Q: A methionine on a loop of the DUF1433 domain-containing protein from Staphylococcus aureus lies against both chains of an antibody Fv. What surrounds it?

The target: MIILILILGGIFLKMKYDEKKYYDEQKERITIYMKYNVKGYKNISFANFKENPMDGYSISGYINNDKKLSFTAGIRSVDDFQFDTDISYTDELGRKFNKNPKSVSEIKKEQNTSNK

The starting Fv: VH: EVQLQESGPSLVKPSQTLSLTCSVTGDSVTRYSWSWIRKFPGNKLEYMGYIDKYGDTDYHPSLKSRISITRDTSKNQYYLQLNSVTTEDTATYYCASLSKGVWGAGTTVTVSS VL: DIVLTQSPATLSVTPGDSVSLSCRASQSIETKLHWYQQKSHESPRLLIKYARVPLSGIPSRFSGSGSGTDFTLSINSVETEDFGMYFCQQSDDWTYTFGGGTKLEIK

Folding the sequences together gives this model.
């Protein structure tokens, strides 16, 4: 009884750690995206992590301590469940985007090339 | 291997509350987002809303004032409650996991006095 | 709300014909469009995800194309089992709107 409870508890804690790690990885990818693509970027705050009923997950938040600069990032199967470029935002945030935003995959490719 | 089955009344009177149950087998109701979709006479489909694996919900704006989606993890079921129904709510109601592409067989509900 | 307009409303064809079904969105939804088949007395079946990606087990005669506002479901050499309703659905926003459907029927 006690040993089985401890094993199940360990499995549950491992699952929570992996979920948090995955969530933190996506937050980092969204942060990279905002830094590269948004004029006047200062900081980012994350709000909700939700499963998308059709596919994958979404993460919402806002930048610059200003909830009028809000976004929702989509993490999709077609992007191998890693945030890449699927994002919606308020009109005010949209006006701060560069004209041709780069995906996280493009940004990371440029960073890796620069580090060589 | 995930299977879904709707159950509930086939006839509901106007102004009453429509209550449907979706029984989930083959996996846990806490694992995916679970949706309700309805098909009106004339073959028009309407997405009604969902409950996610954390128990959070979102609803279609046209239904937001009278819809509720809930779950019971111990029974492995989730539920639709639609208040103040009219004859315009006559439809076939489906429970589904859209991400798994799995739908129930549907249950037809007629709203009539 | 994002409106999906499907055309034609009805397609009457002979088995062996090839057909194209249209879905047009009221605003750009990128590739966030999905195609369903619903046969008589059956639940809807997801065929194509993200405009172009068939689900596992979908016959190769089904294919999807398009992006932005204009999307097409193509069926090469229609088989008798393909008759029924076809719906498009968007996932660009949380309303998950469906199109009005196209009925594929035997001529």
């Amino acid at each position: 009884m006690i040993i089985l409870i401890l094993i199940l508890g360990g499995i549950f804690l491992k699952m929570k750690y992996d979920e948090k790690k995955y969530y933190d990885e996506q937050k980092e990818r969204i942060t990279i995206y905002m830094k590269y693509n948004v004029k006047g970027y200062k900081n980012i705050s994350f709000a909700n992590f939700k499963e998308n009923p059709m596919d994958g997950y979404s993460i919402s938040g806002y930048i610059n301590n200003d909830k009028k600069l809000s976004f929702t990032a989509g993490i999709r199967s077609v992007d191998d469940f890693q945030f890449d470029t699927d994002i919606s935002y308020t009109d005010e945030l949209g006006r701060k985007f560069n004209k041709n935003p780069k995906s996280v995959s493009e940004i990371k490719k440029e960073q890796n090339t620069s580090n060589k | 291997e995930v299977q879904l089955q709707e159950s509930g009344p086939s006839l509901v009177k106007p102004s009453q509350t429509l209550s449907l149950t979706c029984s989930v087998t083959g996996d846990s109701v806490t694992r995916y987002s679970w949706s309700w979709i309805r098909k009106f006479p004339g073959n028009k489909l309407e997405y009604m809303g969902y409950i996610d694996k954390y128990g959070d919900t979102d609803y279609h704006p046209s239904l937001k004032s009278r819809i509720s989606i809930t779950r019971d993890t111990s029974k492995n079921q989730y539920y639709l409650q639609l208040n103040s129904v009219t004859t315009e709510d006559t439809a076939t109601y489906y429970c589904a996991s859209l991400s798994k592409g799995v739908w129930g067989a549907g249950t037809t509900v007629t709203v009539s006095s | 709300d994002i409106v999906l307009t499907q055309s034609p409303a009805t397609l009457s064809v002979t088995p062996g014909d090839s057909v194209s079904l249209s879905c047009r969105a009221s605003q750009s939804i990128e590739t966030k469009l999905h195609w369903y088949q619903q046969k008589s007395h059956e639940s809807p079946r997801l065929l194509i995800k993200y405009a172009r990606v068939p689900l596992s087990g979908i016959p190769s005669r089904f294919s999807g194309s398009g992006s932005g506002t204009d999307f097409t479901l193509s069926i090469n050499s229609v088989e008798t089992e393909d008759f029924g309703m076809y719906f498009c659905q968007q996932s660009d926003d949380w309303t998950y709107t469906f199109g009005g459907g196209t009925k594929l029927e035997i001529k």

A: Every structure and outcome here is predicted, with no binding measurements involved. Numbering each chain sequentially, that residue is target Met54, which meets heavy-chain Leu98 and several light-chain residues, including His34. Next door, target Pro53 rests against heavy-chain Tyr50 and light-chain Tyr96.

Q: What is the expected outcome of asparagine in place of heavy-chain Asp52, phenylalanine in place of light-chain Glu30 and methionine in place of light-chain Asp92?

A: Much improved binding is predicted, so this becomes the reference, the design to beat. In CDR-H2, Asn52 hydrogen-bonds to target Glu51, which the aspartate only grazes. In CDR-L1, Phe30 lies against target Thr85 and Asp86, removing an acid from beside an acid. In CDR-L3, Met92 gains contact with target Thr72 and Ser88. Less repulsion and more packing plausibly help, but the pose shifts and no swap can be credited alone.

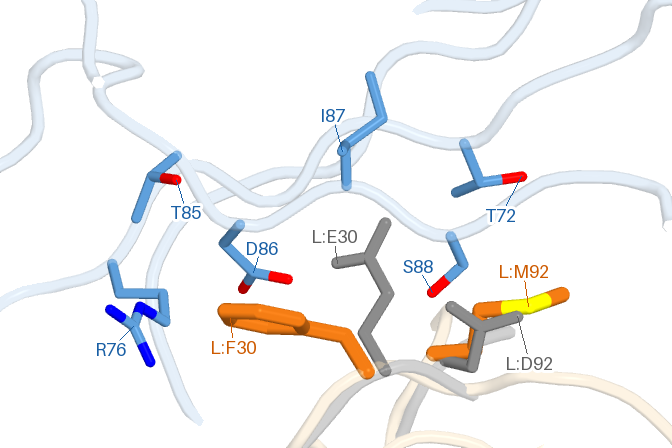
Phenylalanine and methionine in place of light-chain Glu30 and Asp92, near target Thr72, Asp86 and Ser88, with old side chains gray, new ones orange and target residues blue. In every panel, a dashed line is a polar contact in that particular model; the description keeps to bonds found in a majority of the models.

Q: Is weaker binding predicted with leucine in place of light-chain Met92?

A: No, comparable binding is expected, and methionine stays. Leucine loses target Thr72 and only brushes Ser88, but in the shifted pose light-chain Phe30 reaches target Ser88 and Tyr89, perhaps compensating.

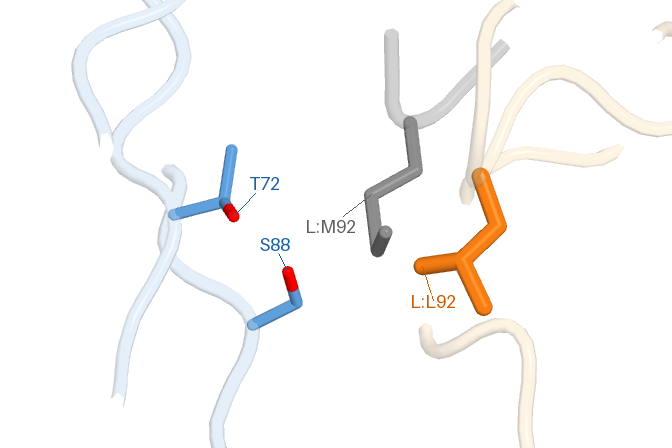
Leucine in place of light-chain Met92, with target Thr72 and Ser88.

Q: Is predicted binding worse or better with aspartate in place of light-chain Ile29?

A: Far worse, by prediction. This CDR-L1 isoleucine hardly reaches target Ser88, whereas aspartate brings a negative charge near target Asp91. Repulsion may contribute, as may losing a side chain whose shape supports the loop.

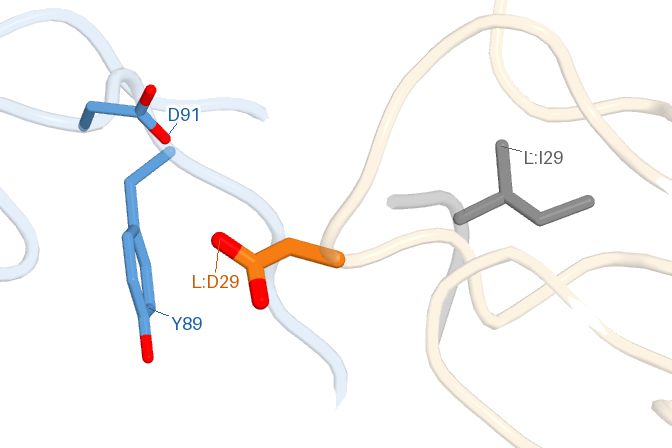
Aspartate in place of light-chain Ile29, with target Tyr89 and Asp91.

Q: What is expected from glutamine in place of light-chain Ser28?

A: Probably unchanged binding, so the reference stands. Serine skims target Ser88 and Tyr89, and glutamine finds no lasting partner as the pose shifts. There seems to be little contact to lose.

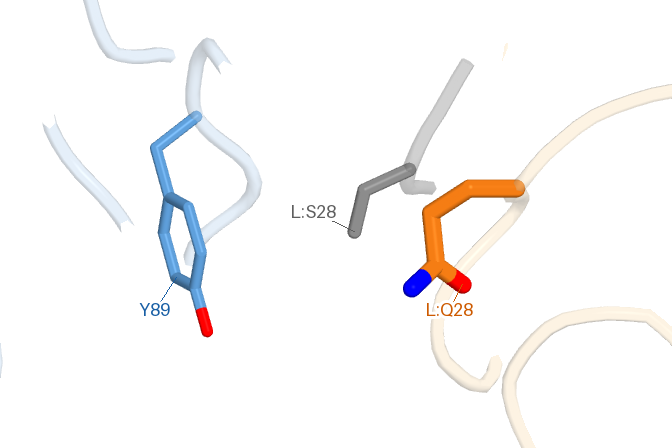
Glutamine in place of light-chain Ser28, with target Tyr89.

Q: Is binding expected to weaken with serine in place of both heavy-chain Tyr54 and Leu98, plus leucine in place of light-chain Tyr50?

A: Yes, much weaker binding is predicted. In the reference, heavy-chain Leu98 in CDR-H3 touches target Met54, while light-chain Tyr50 in CDR-L2 hydrogen-bonds to target Asp55 and leans on Arg76. Heavy-chain Tyr54 has no stable contact. The variant cannot be placed reliably on the target, so the cause remains open.

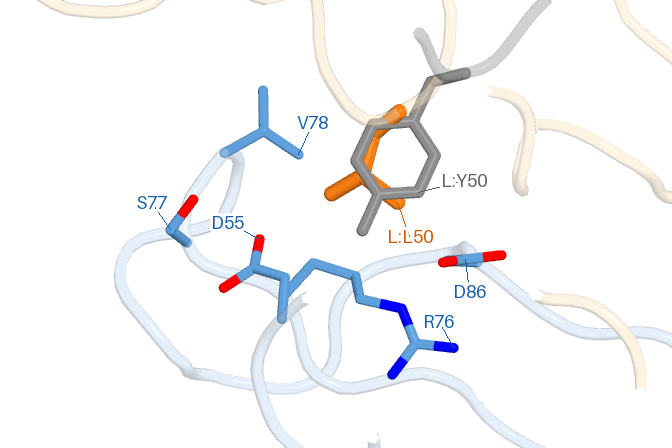
Leucine in place of light-chain Tyr50, with target Asp55, Arg76 and Val78.

Q: Is it worse or better with glycine in place of Phe30, leucine in place of Met92 and glutamate in place of Asp93, all light-chain residues?

A: Predicted binding is far worse. Glycine gives up the packing against target Thr85 and Asp86, leucine loses target Thr72, and glutamate loses faint contacts with target Asn52 and Ser58. Since leucine alone is tolerated, the missing ring is a possible cause, though this round does not isolate it.

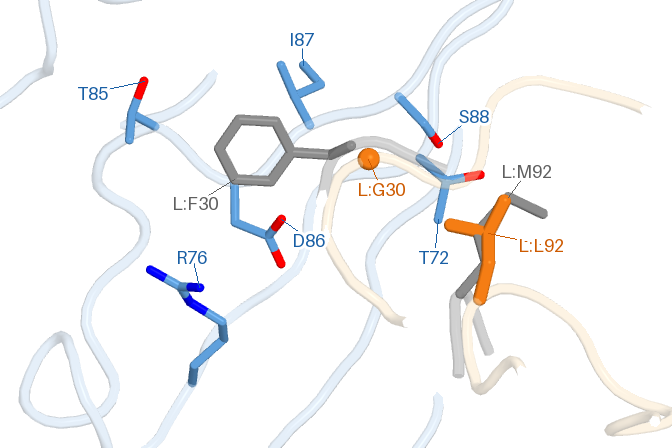
Glycine and leucine in place of light-chain Phe30 and Met92, with target Thr72, Thr85 and Asp86.

Q: What should follow from lysine in place of heavy-chain Asn52, tryptophan in place of light-chain Phe30 and methionine in place of light-chain Tyr96?

A: Greatly diminished binding is expected. Lysine loses the hydrogen bond to target Glu51, despite its complementary charge. Tryptophan sits on target Ser88 and Tyr89 instead of Thr85 and Asp86. Methionine, in CDR-L3, still touches target Pro53 and Met54 but lacks tyrosine's hydrogen bonds to target Asn52 and the Met54 backbone. Any of these could matter.

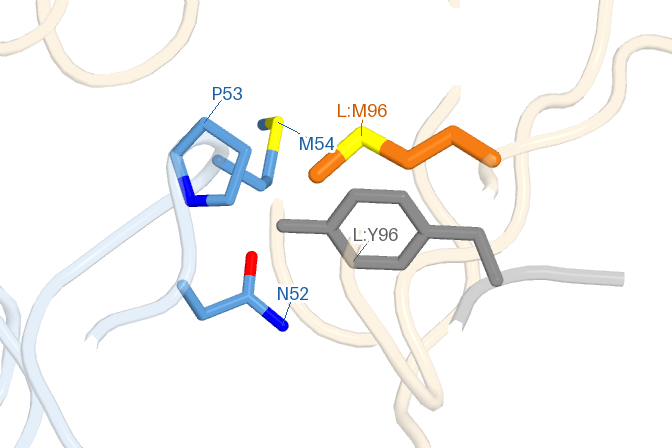
Methionine in place of light-chain Tyr96, with target Asn52, Pro53 and Met54.

Q: Would one anticipate a loss from light-chain swaps putting tyrosine in place of Ser28, asparagine in place of Thr31 and arginine in place of Tyr50?

A: No, better binding is expected, and all three enter the reference. Tyr28 packs against target Tyr89, its backbone hydrogen-bonding to target Ser88 and Tyr89, and light-chain Gln27 now engages both. Asn31 trades a glancing contact with target Arg76 for one with Asp86, while Arg50 loses tyrosine's hold on target Asp55 and Arg76. The new grip along the target strand may outweigh that loss.

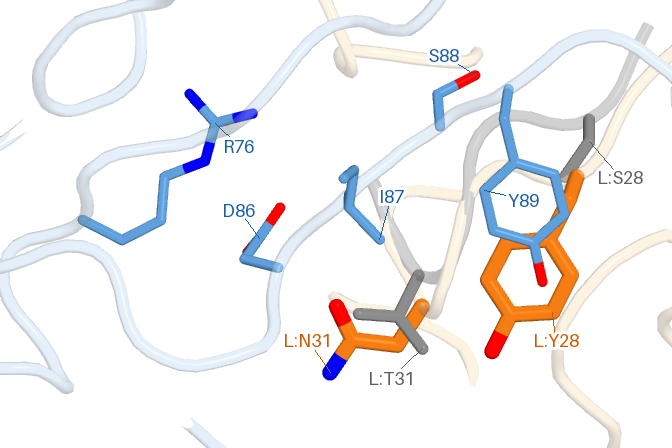
Tyrosine and asparagine in place of light-chain Ser28 and Thr31, with target Asp86, Ser88 and Tyr89.

Q: Does predicted binding get worse or better with threonine in place of heavy-chain Tyr50?

A: Far worse, as modelled. This CDR-H2 tyrosine hydrogen-bonds to target Lys50 and covers Pro53. Threonine is presumably too short to do so, though there is no trustworthy pose to confirm it.

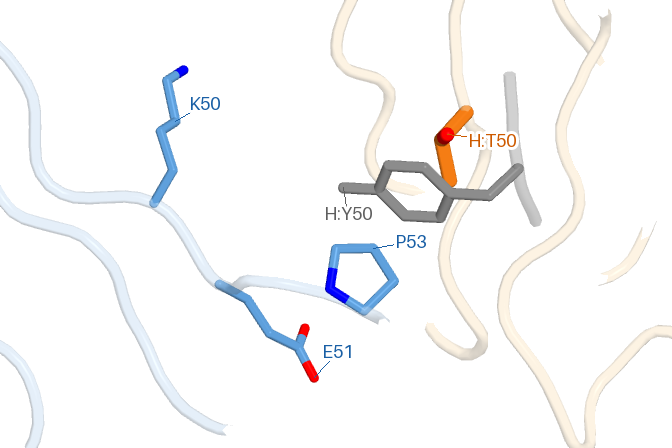
Threonine in place of heavy-chain Tyr50, with target Lys50, Glu51 and Pro53.

Q: What is the expected outcome of aspartate in place of light-chain Lys32?

A: Improved binding is predicted, and the swap joins the reference. The CDR-L1 lysine forms a salt bridge with target Asp86 but sits beside positive Arg76. Aspartate bridges to target Arg76 instead, and light-chain Arg50 takes over target Asp86. Each still has a like charge nearby, but both target charges now have partners, which may explain the gain.

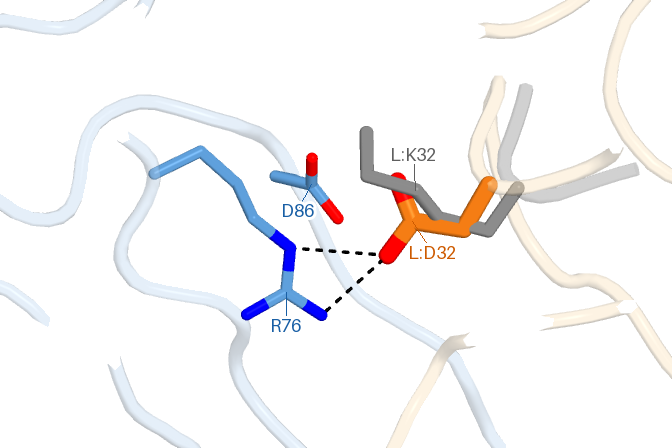
Aspartate in place of light-chain Lys32, with target Arg76 and Asp86.

Q: Is binding expected to suffer with tryptophan in place of heavy-chain Tyr50, phenylalanine in place of light-chain Trp94 and methionine in place of light-chain Tyr96?

A: No, comparable binding is anticipated, and the reference holds. Both tyrosines' hydrogen bonds disappear, but the new tryptophan spans target Glu51 to Pro53, and methionine meets Pro53. Phenylalanine keeps target Lys50 and exchanges Pro53 for Asn48, Ser58 and Ser60. Broader packing may offset the lost bonds.

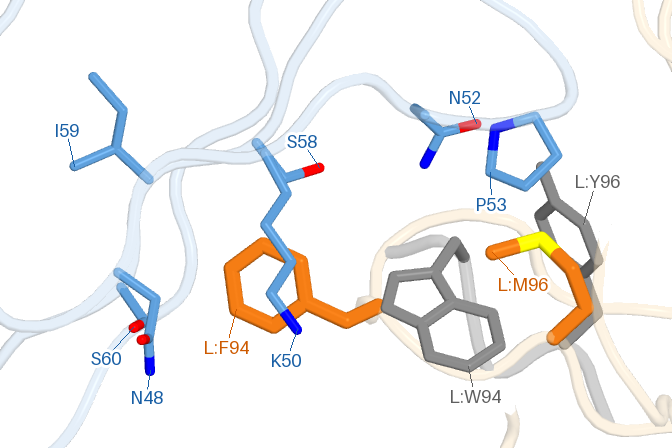
Phenylalanine and methionine in place of light-chain Trp94 and Tyr96, with target Lys50, Pro53 and Ser58.

Q: Is tyrosine in place of light-chain Ile29 worse or better?

A: Far worse, the prediction says. Isoleucine only grazes target Ile87 and Ser88, while tyrosine packs against Ser88. Heavy-chain Tyr50 loses its hydrogen bonds, but the contacts hardly explain so large a drop. With aspartate also failing here, isoleucine may be shaping CDR-L1.

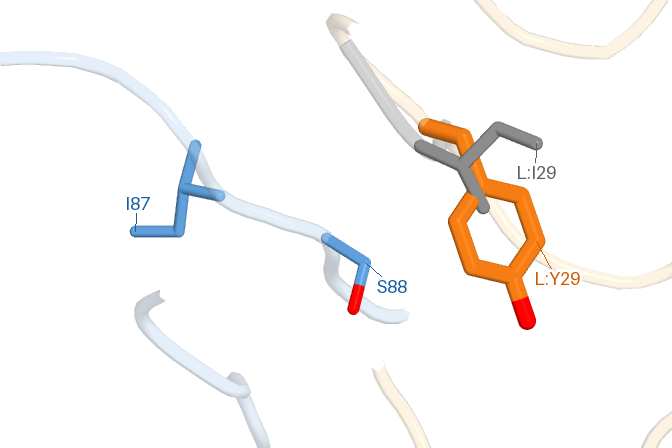
Tyrosine in place of light-chain Ile29, with target Ile87 and Ser88.

Q: What is expected of aspartate in place of heavy-chain Ser99?

A: Probably unchanged binding, so serine stays. This CDR-H3 serine rests on target Met54, whereas aspartate merely brushes Pro53 and Met54, suggesting that the contact contributes little.

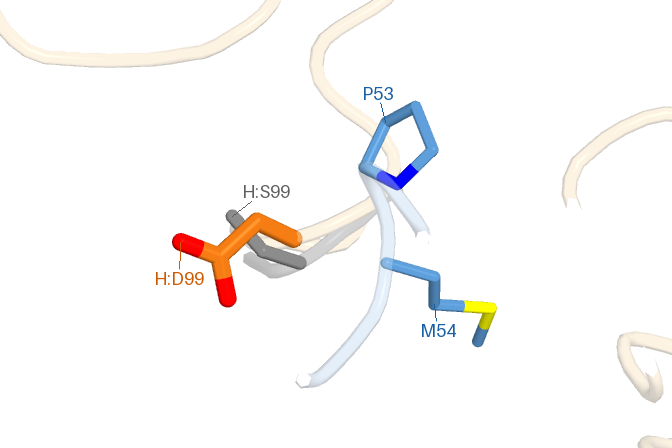
Aspartate in place of heavy-chain Ser99, with target Pro53 and Met54.

Q: Would one anticipate a loss with alanine in place of Tyr28, phenylalanine in place of His34 and lysine in place of Tyr96, all light-chain residues?

A: Yes, predicted binding falls sharply. Alanine still touches target Tyr89 but loses the backbone hydrogen bond to it. Phenylalanine meets target Met54 as histidine does. Lysine keeps a hydrogen bond to target Asn52 and reaches Pro53, but gives up the packing and hydrogen bond with Met54. A charge beside that hydrophobic loop tip may be costly, though the swaps cannot be separated.

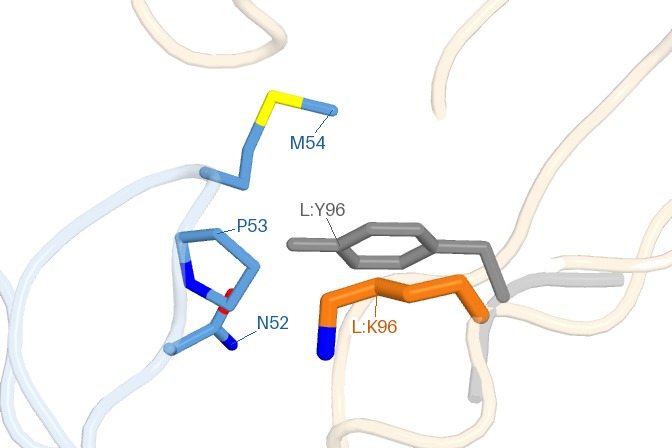
Lysine in place of light-chain Tyr96, with target Asn52, Pro53 and Met54.

Q: Is phenylalanine in place of light-chain Tyr28 worse or better?

A: Neither; predicted binding is about the same, and tyrosine is kept. Phenylalanine preserves the packing on target Tyr89 and the backbone hydrogen bonds, so the hydroxyl appears dispensable.

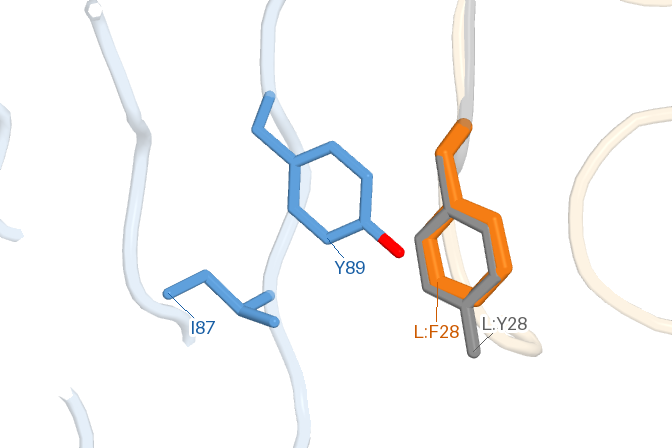
Phenylalanine in place of light-chain Tyr28, with target Ile87 and Tyr89.

Q: Which design comes out best overall?

A: The reference carrying heavy-chain Asn52 and light-chain Tyr28, Phe30, Asn31, Asp32, Arg50 and Met92. It is predicted to bind far better than the start, with a confidently modelled interface.

Its sequence: VH: EVQLQESGPSLVKPSQTLSLTCSVTGDSVTRYSWSWIRKFPGNKLEYMGYINKYGDTDYHPSLKSRISITRDTSKNQYYLQLNSVTTEDTATYYCASLSKGVWGAGTTVTVSS VL: DIVLTQSPATLSVTPGDSVSLSCRASQYIFNDLHWYQQKSHESPRLLIKRARVPLSGIPSRFSGSGSGTDFTLSINSVETEDFGMYFCQQSMDWTYTFGGGTKLEIK

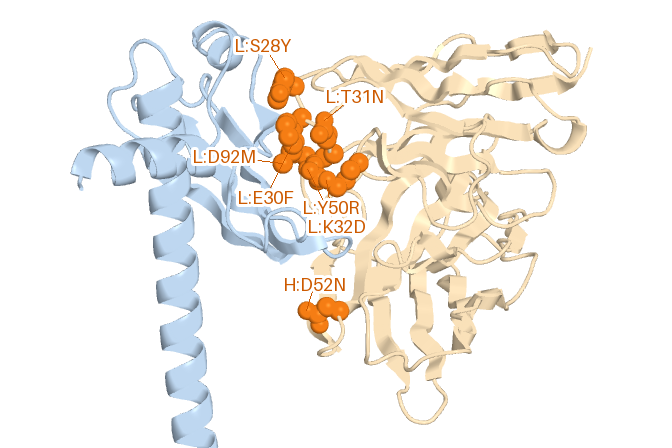
The final complex, with the target pale blue, the binder pale orange and side chains that differ from the start as orange spheres.

Q: What does this target want from a binder?

A: The predictions favor enclosing the target stretch from Lys50 to Met54 with a large aromatic at heavy-chain position 50, alongside light-chain Trp94 and Tyr96, while heavy-chain Asn52 hydrogen-bonds to target Glu51. Along target Thr85 to Tyr89, they favor aromatic rings at light-chain positions 28 and 30 and methionine or leucine at 92, though those gains come from grouped swaps. Target Arg76 and Asp86 suit opposite charges, here light-chain Asp32 and Arg50.

They disfavor shrinking heavy-chain Tyr50 to threonine, or putting an acid or a bulky ring in place of light-chain Ile29, even though that isoleucine scarcely meets the target. Combinations that strip packing from target Met54 or Asp86 also tend to fare poorly.